# Mutating a nanobody against a CopY family repressor

The target is a CopY family transcriptional repressor from Flavobacteriia.

Target sequence: MERLTPAEEKVMLRLWKLEKSTVKEIVDLYPNPKPAYNTVSTIVRILERKKFIKHKPMGRGYIYLPKISRDQYRDYLADYILKDYFDGSRNEIVSFYNSTASLSEIL

Starting nanobody, numbered sequentially rather than by an antibody scheme: EVKLVESGGGLVQPGGSLRLSCAASGSTSSIRAMGWYRQTPGKQRDLVADILSDGSTDYGDSVKGRFTISRDNTKNTVYLQMNSLKPEDTAVYYCYGLNVNARMYWGQGTQVTVSS

Predicted starting complex, target first:
């Protein structure tokens, strides 16, 4: 699985919430100031090429759906962090979350 | 910051060819995609072609088979070879760049006119 850029991740988080959508609907979920339509549409095309998104025809346009689930990507990120930042130790990652910082401050 | 410098536009007869180029300078290591959109008066910009950092390409439906995008990896430059040009290809062609943080950069635009 390929790691998302920050821009790609923001689009995927919105598509995972919507479950299926147009590009306009994704843009509408951004806080103000909203990104330009062409910026989001370009990122959607990139994500489709990376096999994170698929499209289906709907009228004269397209509707987009996730091909990779939020849980699948979450599992990938968790494994990446465990491996590279906690030396593969589940005990170290649990200890980190149980340390002096609250989970809400970390999350 | 990224700067995009375009060249190669002009006037051409139907069936003719043009080659556009777009050179990127500045903070180019974060560029995820480069390519072209085109715009006719009163319309939104439409995708013409782009190329990702991994070399994969995409094309607008109306230009598939006639246009070819390519990149010189050593120069941060993309090229658009436009063949079999039609009057409906007449537009301002804008180079774009997209970085990993969704910052979209635009060139100045170059006029392409296909007219008999």
């Amino acid at each position: 699985m390929e790691r998302l850029t920050p821009a790609e991740e923001k689009v995927m988080l919105r598509l995972w919430k919507l479950e299926k959508s147009t590009v306009k609907e994704i843009v509408d979920l951004y806080p103000n100031p909203k990104p330009a339509y062409n910026t989001v549409s370009t990122i959607v095309r990139i994500l489709e090429r990376k096999k994170f998104i698929k499209h289906k025809p709907m009228g004269r346009g397209y509707i987009y759906l996730p091909k990779i689930s939020r849980d699948q990507y979450r599992d990938y990120l968790a494994d990446y962090i465990l491996k590279d930042y906690f030396d593969g130790s589940r005990n170290e990652i649990v200890s980190f979350y149980n340390s002096t910082a609250s989970l809400s401050e970390i999350l | 910051e990224v700067k995009l410098v375009e060249s190669g536009g002009g006037l051409v007869q139907p069936g003719g060819s043009l080659r556009l180029s777009c050179a990127a300078s500045g903070s180019t290591s974060s560029i995820r995609a480069m390519g072209w959109y085109r715009q006719t008066p009163g319309k939104q910009r439409d995708l013409v072609a782009d190329i990702l950092s991994d070399g994969s390409t995409d094309y607008g439906d109306s230009v598939k088979g006639r246009f070819t995008i390519s990149r010189d990896n050593t120069k941060n430059t993309v090229y658009l070879q436009m063949n079999s040009l039609k009057p409906e290809d007449t537009a301002v062609y804008y180079c774009y760049g997209l970085n990993v943080n969704a910052r979209m950069y635009w060139g100045q635009g170059t006029q392409v006119t296909v007219s008999s």

All structures and binding effects here were computed, not measured, and may be mistaken.

## CDR3 and CDR1

The first design put threonine in place of the binder's Val100, which lay against target Thr5 and made a backbone-to-backbone hydrogen bond with target Ala7. The complex was predicted to be about as stable as before, so the parent sequence (the best so far) was unchanged. Threonine, similar in shape to valine, kept both contacts.

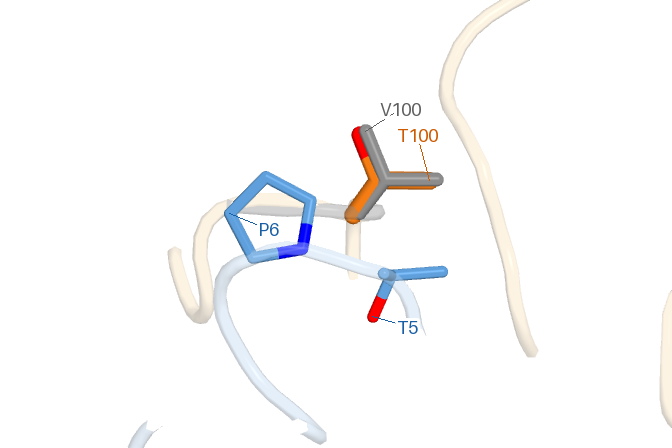
Threonine in place of Val100 near target Thr5 and Pro6, with the old side chain gray, the new one orange and target residues blue. In every panel, a dashed line is a polar contact in that particular model; the discussion ignores those that don't recur across predictions.

Next came leucine in place of Tyr96, a CDR3 residue resting on target Thr42. In the model, this made the nanobody bind worse, and tyrosine stayed. The variant could not be placed reliably on the target, so it is only a guess that leucine lacked the ring's reach.

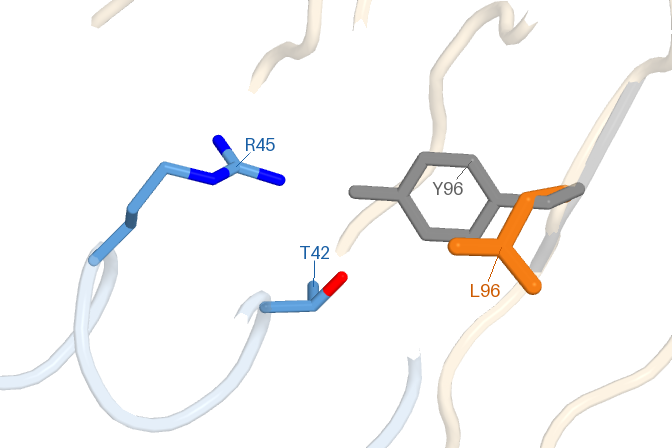
Leucine in place of Tyr96, overlaid on the parent's pose, with target Thr42 and Arg45.

In CDR1, tyrosine went in place of Arg32, which formed salt bridges with target Glu2 and Glu8 but sat near the positive charge of target Lys50. My read of the prediction: probably a large gain in affinity. This became the parent sequence. Tyr32 packed against target Thr5, Glu8 and Ile46 and hydrogen-bonded to Glu8. Elsewhere, binder Asp58 gained a salt bridge to target Arg49, while binder Leu98 and Met104 settled onto target Ile43 and Thr42, respectively. The ring likely added packing and removed the repulsion while still giving Glu8 a polar partner.

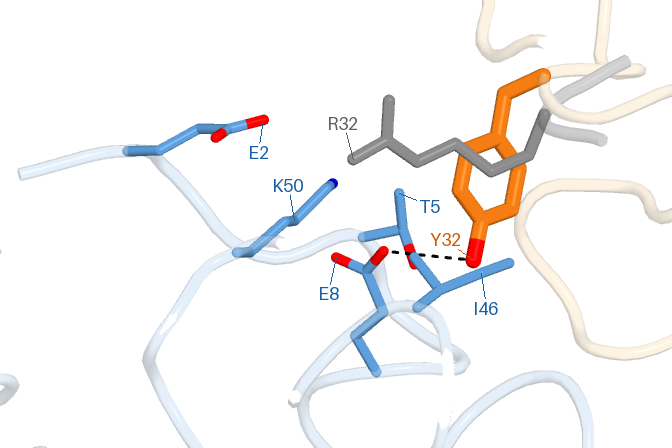
Tyrosine in place of Arg32, with target Glu2, Thr5, Glu8, Ile46 and Lys50.

Isoleucine was then tried in place of Val100, which still touched target Thr5 and bonded to the Ala7 backbone. The computed strength of binding persisted, and the mutation was not kept. The extra carbon found no new contact.

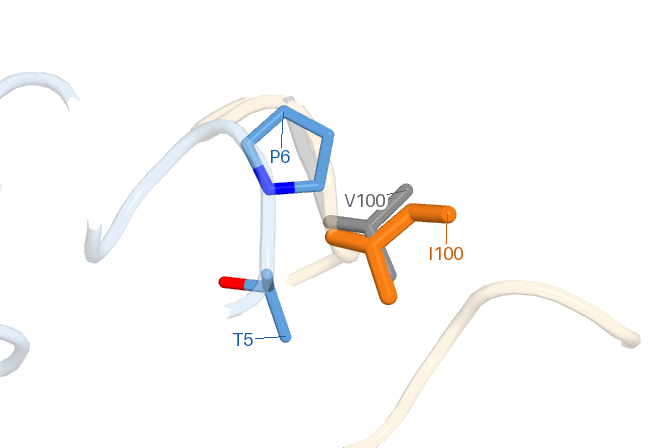
Isoleucine in place of Val100, with target Thr5 and Pro6.

The same isoleucine in place of Val100 was paired with tyrosine in place of Asn101, which only grazed target Pro6 and Ala7. Predicted affinity went up, and both mutations were carried forward. Ile100 retained valine's contacts, and both new side chains packed against target Pro6. Aromatic rings often sit well on proline, and since isoleucine alone had been neutral, the gain probably needed the tyrosine, by itself or through the pairing.

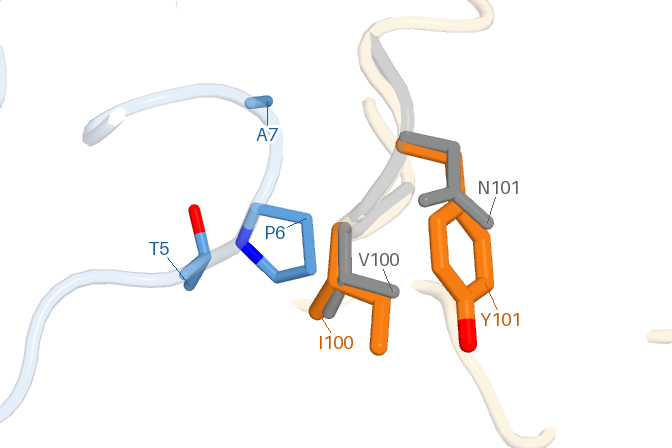
Isoleucine in place of Val100 and tyrosine in place of Asn101, with target Thr5, Pro6 and Ala7.

## Around the target helix bearing Arg45 and Arg49

Another design had isoleucine in place of Thr28, which made no lasting target contact, and asparagine in place of Ser56, which brushed target Arg49. When these entered the parent sequence, modelled binding held steady, and neither was kept. Ile28 found no partner. Asn56 hydrogen-bonded to Arg49, perhaps merely replacing bonds to water.

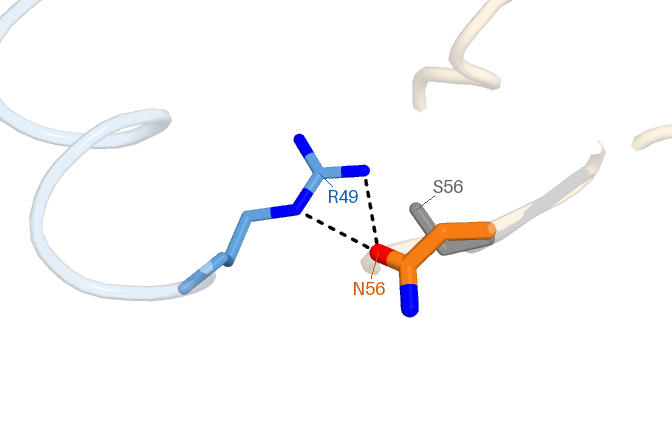
Asparagine in place of Ser56, with target Arg49.

Glycine in place of Asp58 came together with serine in place of Ala102. The aspartate had formed salt bridges with target Arg45 and Arg49, and the alanine had leaned on target Ala7. The complex was expected to be about as stable as before, so the parent stood. Gly58 hardly reached Arg49, and Ser102 only skimmed target Ala7, Lys10, Thr39 and Ile43. Either those salt bridges were worth little or the mutations offset each other.

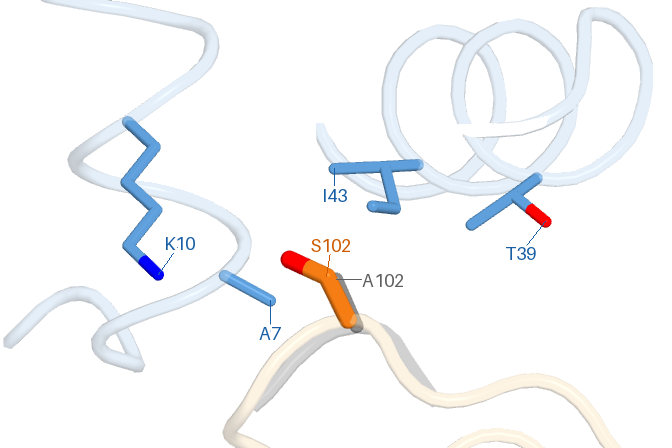
Serine in place of Ala102, with target Ala7, Lys10, Thr39 and Ile43.

Asparagine in place of Ser56, at the edge of target Arg49, was also tested alone. The nanobody was predicted to bind no differently, and serine remained. The hydrogen bonds to Arg49 reappeared, suggesting that Ile28 had not been masking a benefit from them.

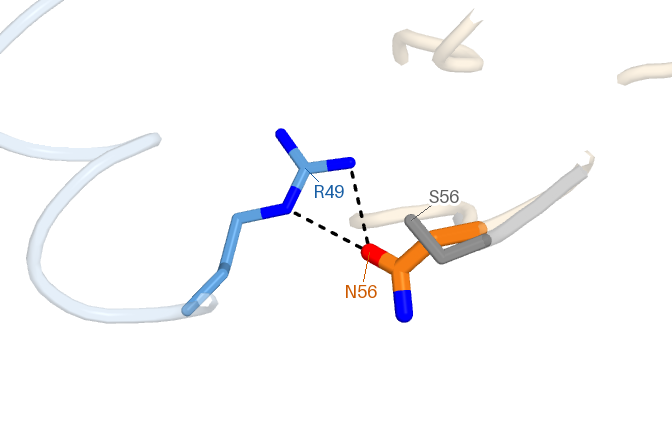
Asparagine in place of Ser56 as a single mutation, with target Arg49.

Glutamate then went in place of both Asp50, at that point paired with target Arg49, and Ala102, which touched target Ala7. I read the prediction as a probable large loss in affinity, and both were dropped. The contacts did not explain it: Glu50 bridged target Arg45 and Arg49, while Glu102 bridged target Lys10, hydrogen-bonded to target Tyr30 and packed against Ala7, Tyr30 and Ile43. Crowding or partial burial of a charge may have been costly at either position.

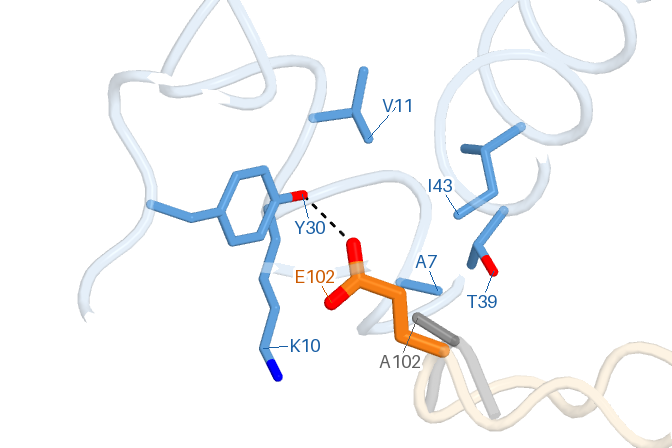
Glutamate in place of Ala102, with target Ala7, Lys10, Val11, Tyr30, Thr39 and Ile43.

The next design combined histidine in place of Asp58, the partner of both target arginines, with phenylalanine in place of Leu98, which rested on target Ile43. Computed binding strength shrank sharply, and the parent was retained. His58 lay against Arg45 without salt bridges, and Phe98 spread over target Thr39, Thr42, Ile43 and Ile46. Binder Met104 reached target Asn38, but binder Tyr32 lost its packing on target Thr5 and Glu8. Added bulk may have shifted the nanobody, though neither mutation was tested alone.

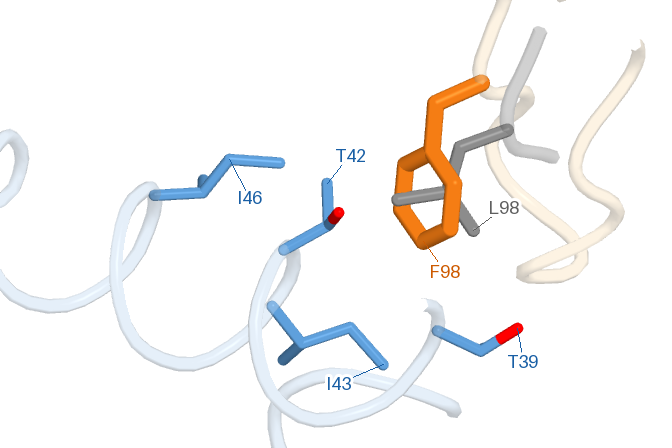
Phenylalanine in place of Leu98, with target Thr39, Thr42, Ile43 and Ile46.

Glutamate in place of Asp58, again facing the two arginines, was tried with valine in place of Ile100, which contacted target Thr5, Pro6 and Ala7. Predicted affinity stayed about the same, and neither was adopted. Glu58 preserved both salt bridges and Val100 preserved isoleucine's contacts, which fits the idea that the earlier CDR3 gain depended on Tyr101.

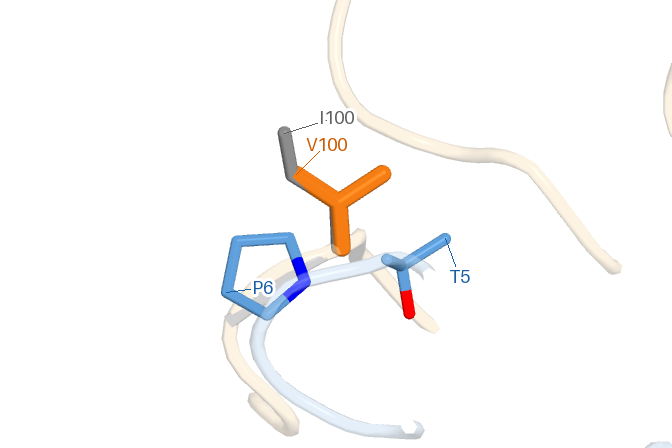
Valine in place of Ile100, with target Thr5 and Pro6.

## Across the three binding loops

In CDR3, glycine went in place of Ala102, which sat on target Ala7, and glutamine in place of Arg103, which had no consistent target contact. With these in the parent sequence, modelled binding improved, and both were carried forward. Gly102 only lightly touched target Ala7, Thr39 and Ile43, and Gln103 remained without a partner, but binder Tyr96 gained a hydrogen bond to target Arg45. The loop may have settled differently, or losing a positive charge may have suited this basic surface. The two effects could not be separated.

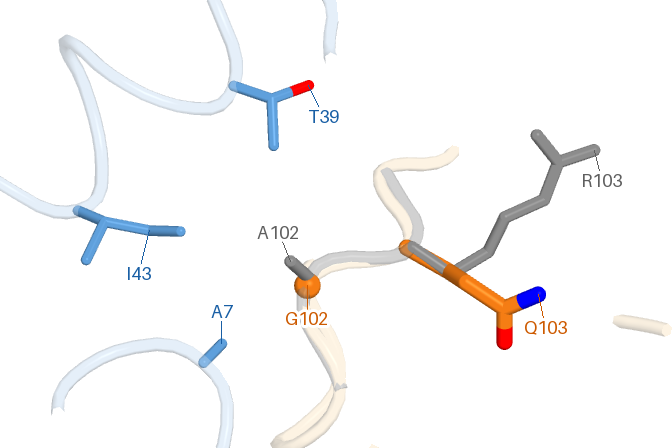
Glycine in place of Ala102 and glutamine in place of Arg103, with target Ala7, Thr39 and Ile43.

In CDR2, glutamate in place of Asp50 accompanied isoleucine in place of Leu52. Asp50 now bridged target Arg45 and Arg49, and Leu52 lay across target Ile46 and Arg49. The complex was predicted to be less stable, and the pair was set aside. Both positions lost Arg49. Although binder Ser56 gained a hydrogen bond to it, binder Asp58 and Tyr96 lost their polar links to Arg45. A longer acid, an earlier-branching side chain or both probably disturbed the fit around the arginines.

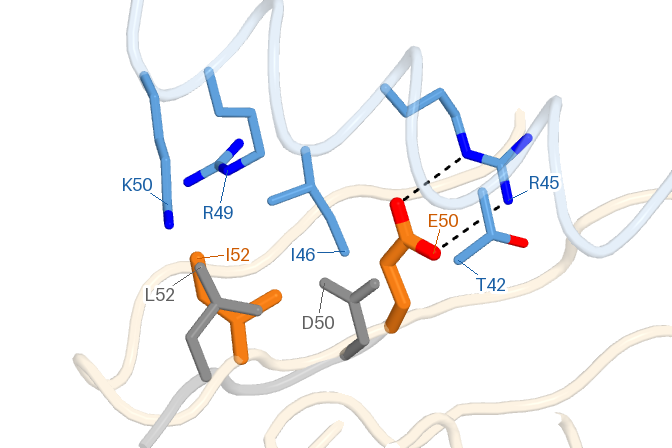
Glutamate in place of Asp50 and isoleucine in place of Leu52, with target Thr42, Arg45, Ile46, Arg49 and Lys50.

Isoleucine was put in place of Tyr32, which packed against target Thr5, Glu8 and Ile46 and hydrogen-bonded to Glu8. By the calculation, it made the nanobody bind worse, so tyrosine stayed. Ile32 scarcely reached those residues, and the contacts of binder Tyr96 with target Arg45 and binder Ile100 with target Pro6 were lost. Hydrophobicity alone apparently could not replace tyrosine's length and hydroxyl.

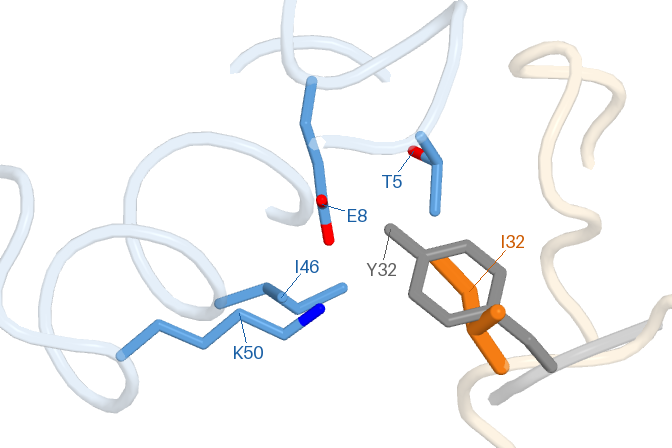
Isoleucine in place of Tyr32, with target Thr5, Glu8, Ile46 and Lys50.

Valine in place of Ser56 was combined with histidine in place of Leu98. The serine grazed target Arg49, and the leucine by now only skirted target Thr39, Thr42, Ile43 and Ile46. My read of the model: probably a large loss in affinity. Neither was kept. No trustworthy pose emerged to explain it, though a polar ring may be unwelcome beside the target's isoleucines.

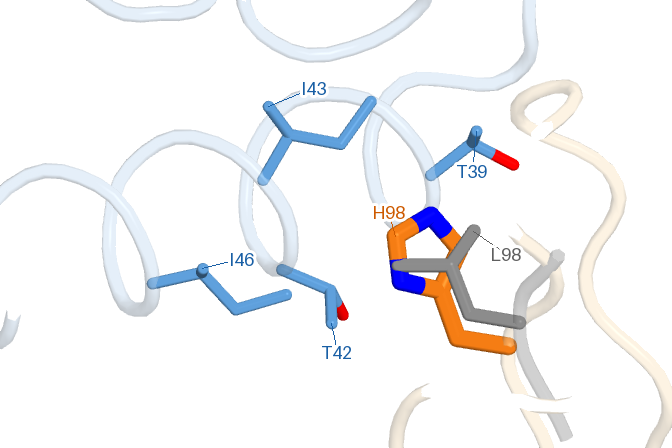
Histidine in place of Leu98, with target Thr39, Thr42, Ile43 and Ile46.

Threonine was tried in place of Ser53, a CDR2 residue with no sustained target contact. Predicted binding strength persisted, and the parent was unchanged. Threonine did not engage the target either, which likely explains the result.

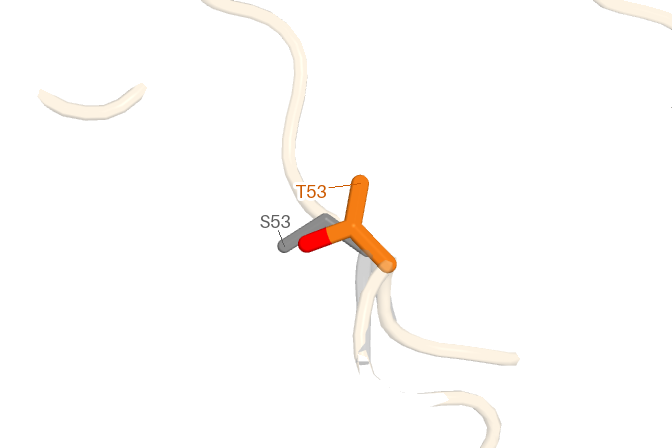
Threonine in place of Ser53, with no target residue near enough to draw.

## The whole interface

The best design carried Tyr32, Ile100, Tyr101, Gly102 and Gln103. It had a confidently modelled interface and was predicted to bind far better than the starting nanobody.

Final sequence: EVKLVESGGGLVQPGGSLRLSCAASGSTSSIYAMGWYRQTPGKQRDLVADILSDGSTDYGDSVKGRFTISRDNTKNTVYLQMNSLKPEDTAVYYCYGLNIYGQMYWGQGTQVTVSS

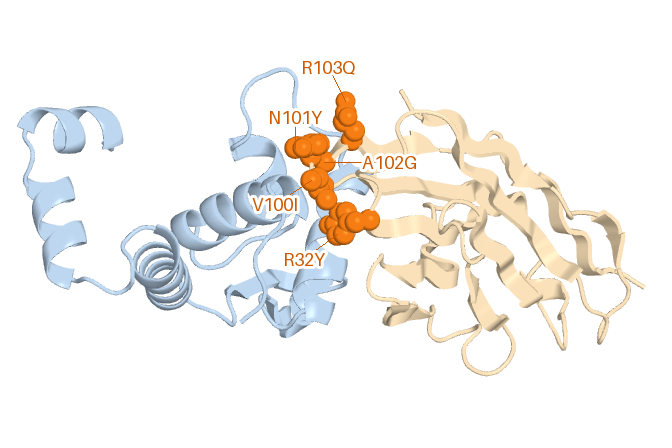
The final complex, with the target pale blue, the binder pale orange and side chains that differ from the start as orange spheres.

The predictions favored tyrosine at binder position 32, covering target Thr5 and Ile46 while bonding to Glu8, and another at 101 against target Pro6. Position 100 accepted valine, threonine or isoleucine, each keeping the backbone bond to target Ala7. Gly102 and Gln103 were favored as a pair.

Along the target helix, the preferred binder kept Tyr37, Tyr96 and Met104 on target Thr42, Leu47 on target Arg45, and Leu52 on target Ile46 and Arg49. Its Asp50 and Asp58 met the two arginines, although position 58 also tolerated glutamate or glycine in the pairs tried.

The predictions argued against aliphatic replacements for Tyr32 or Tyr96. From paired mutations only, they also cautioned against rings at 98, glutamate at 50 or 102, and the changes that accompanied these. Extra hydrogen bonds or salt bridges did not reliably raise predicted affinity.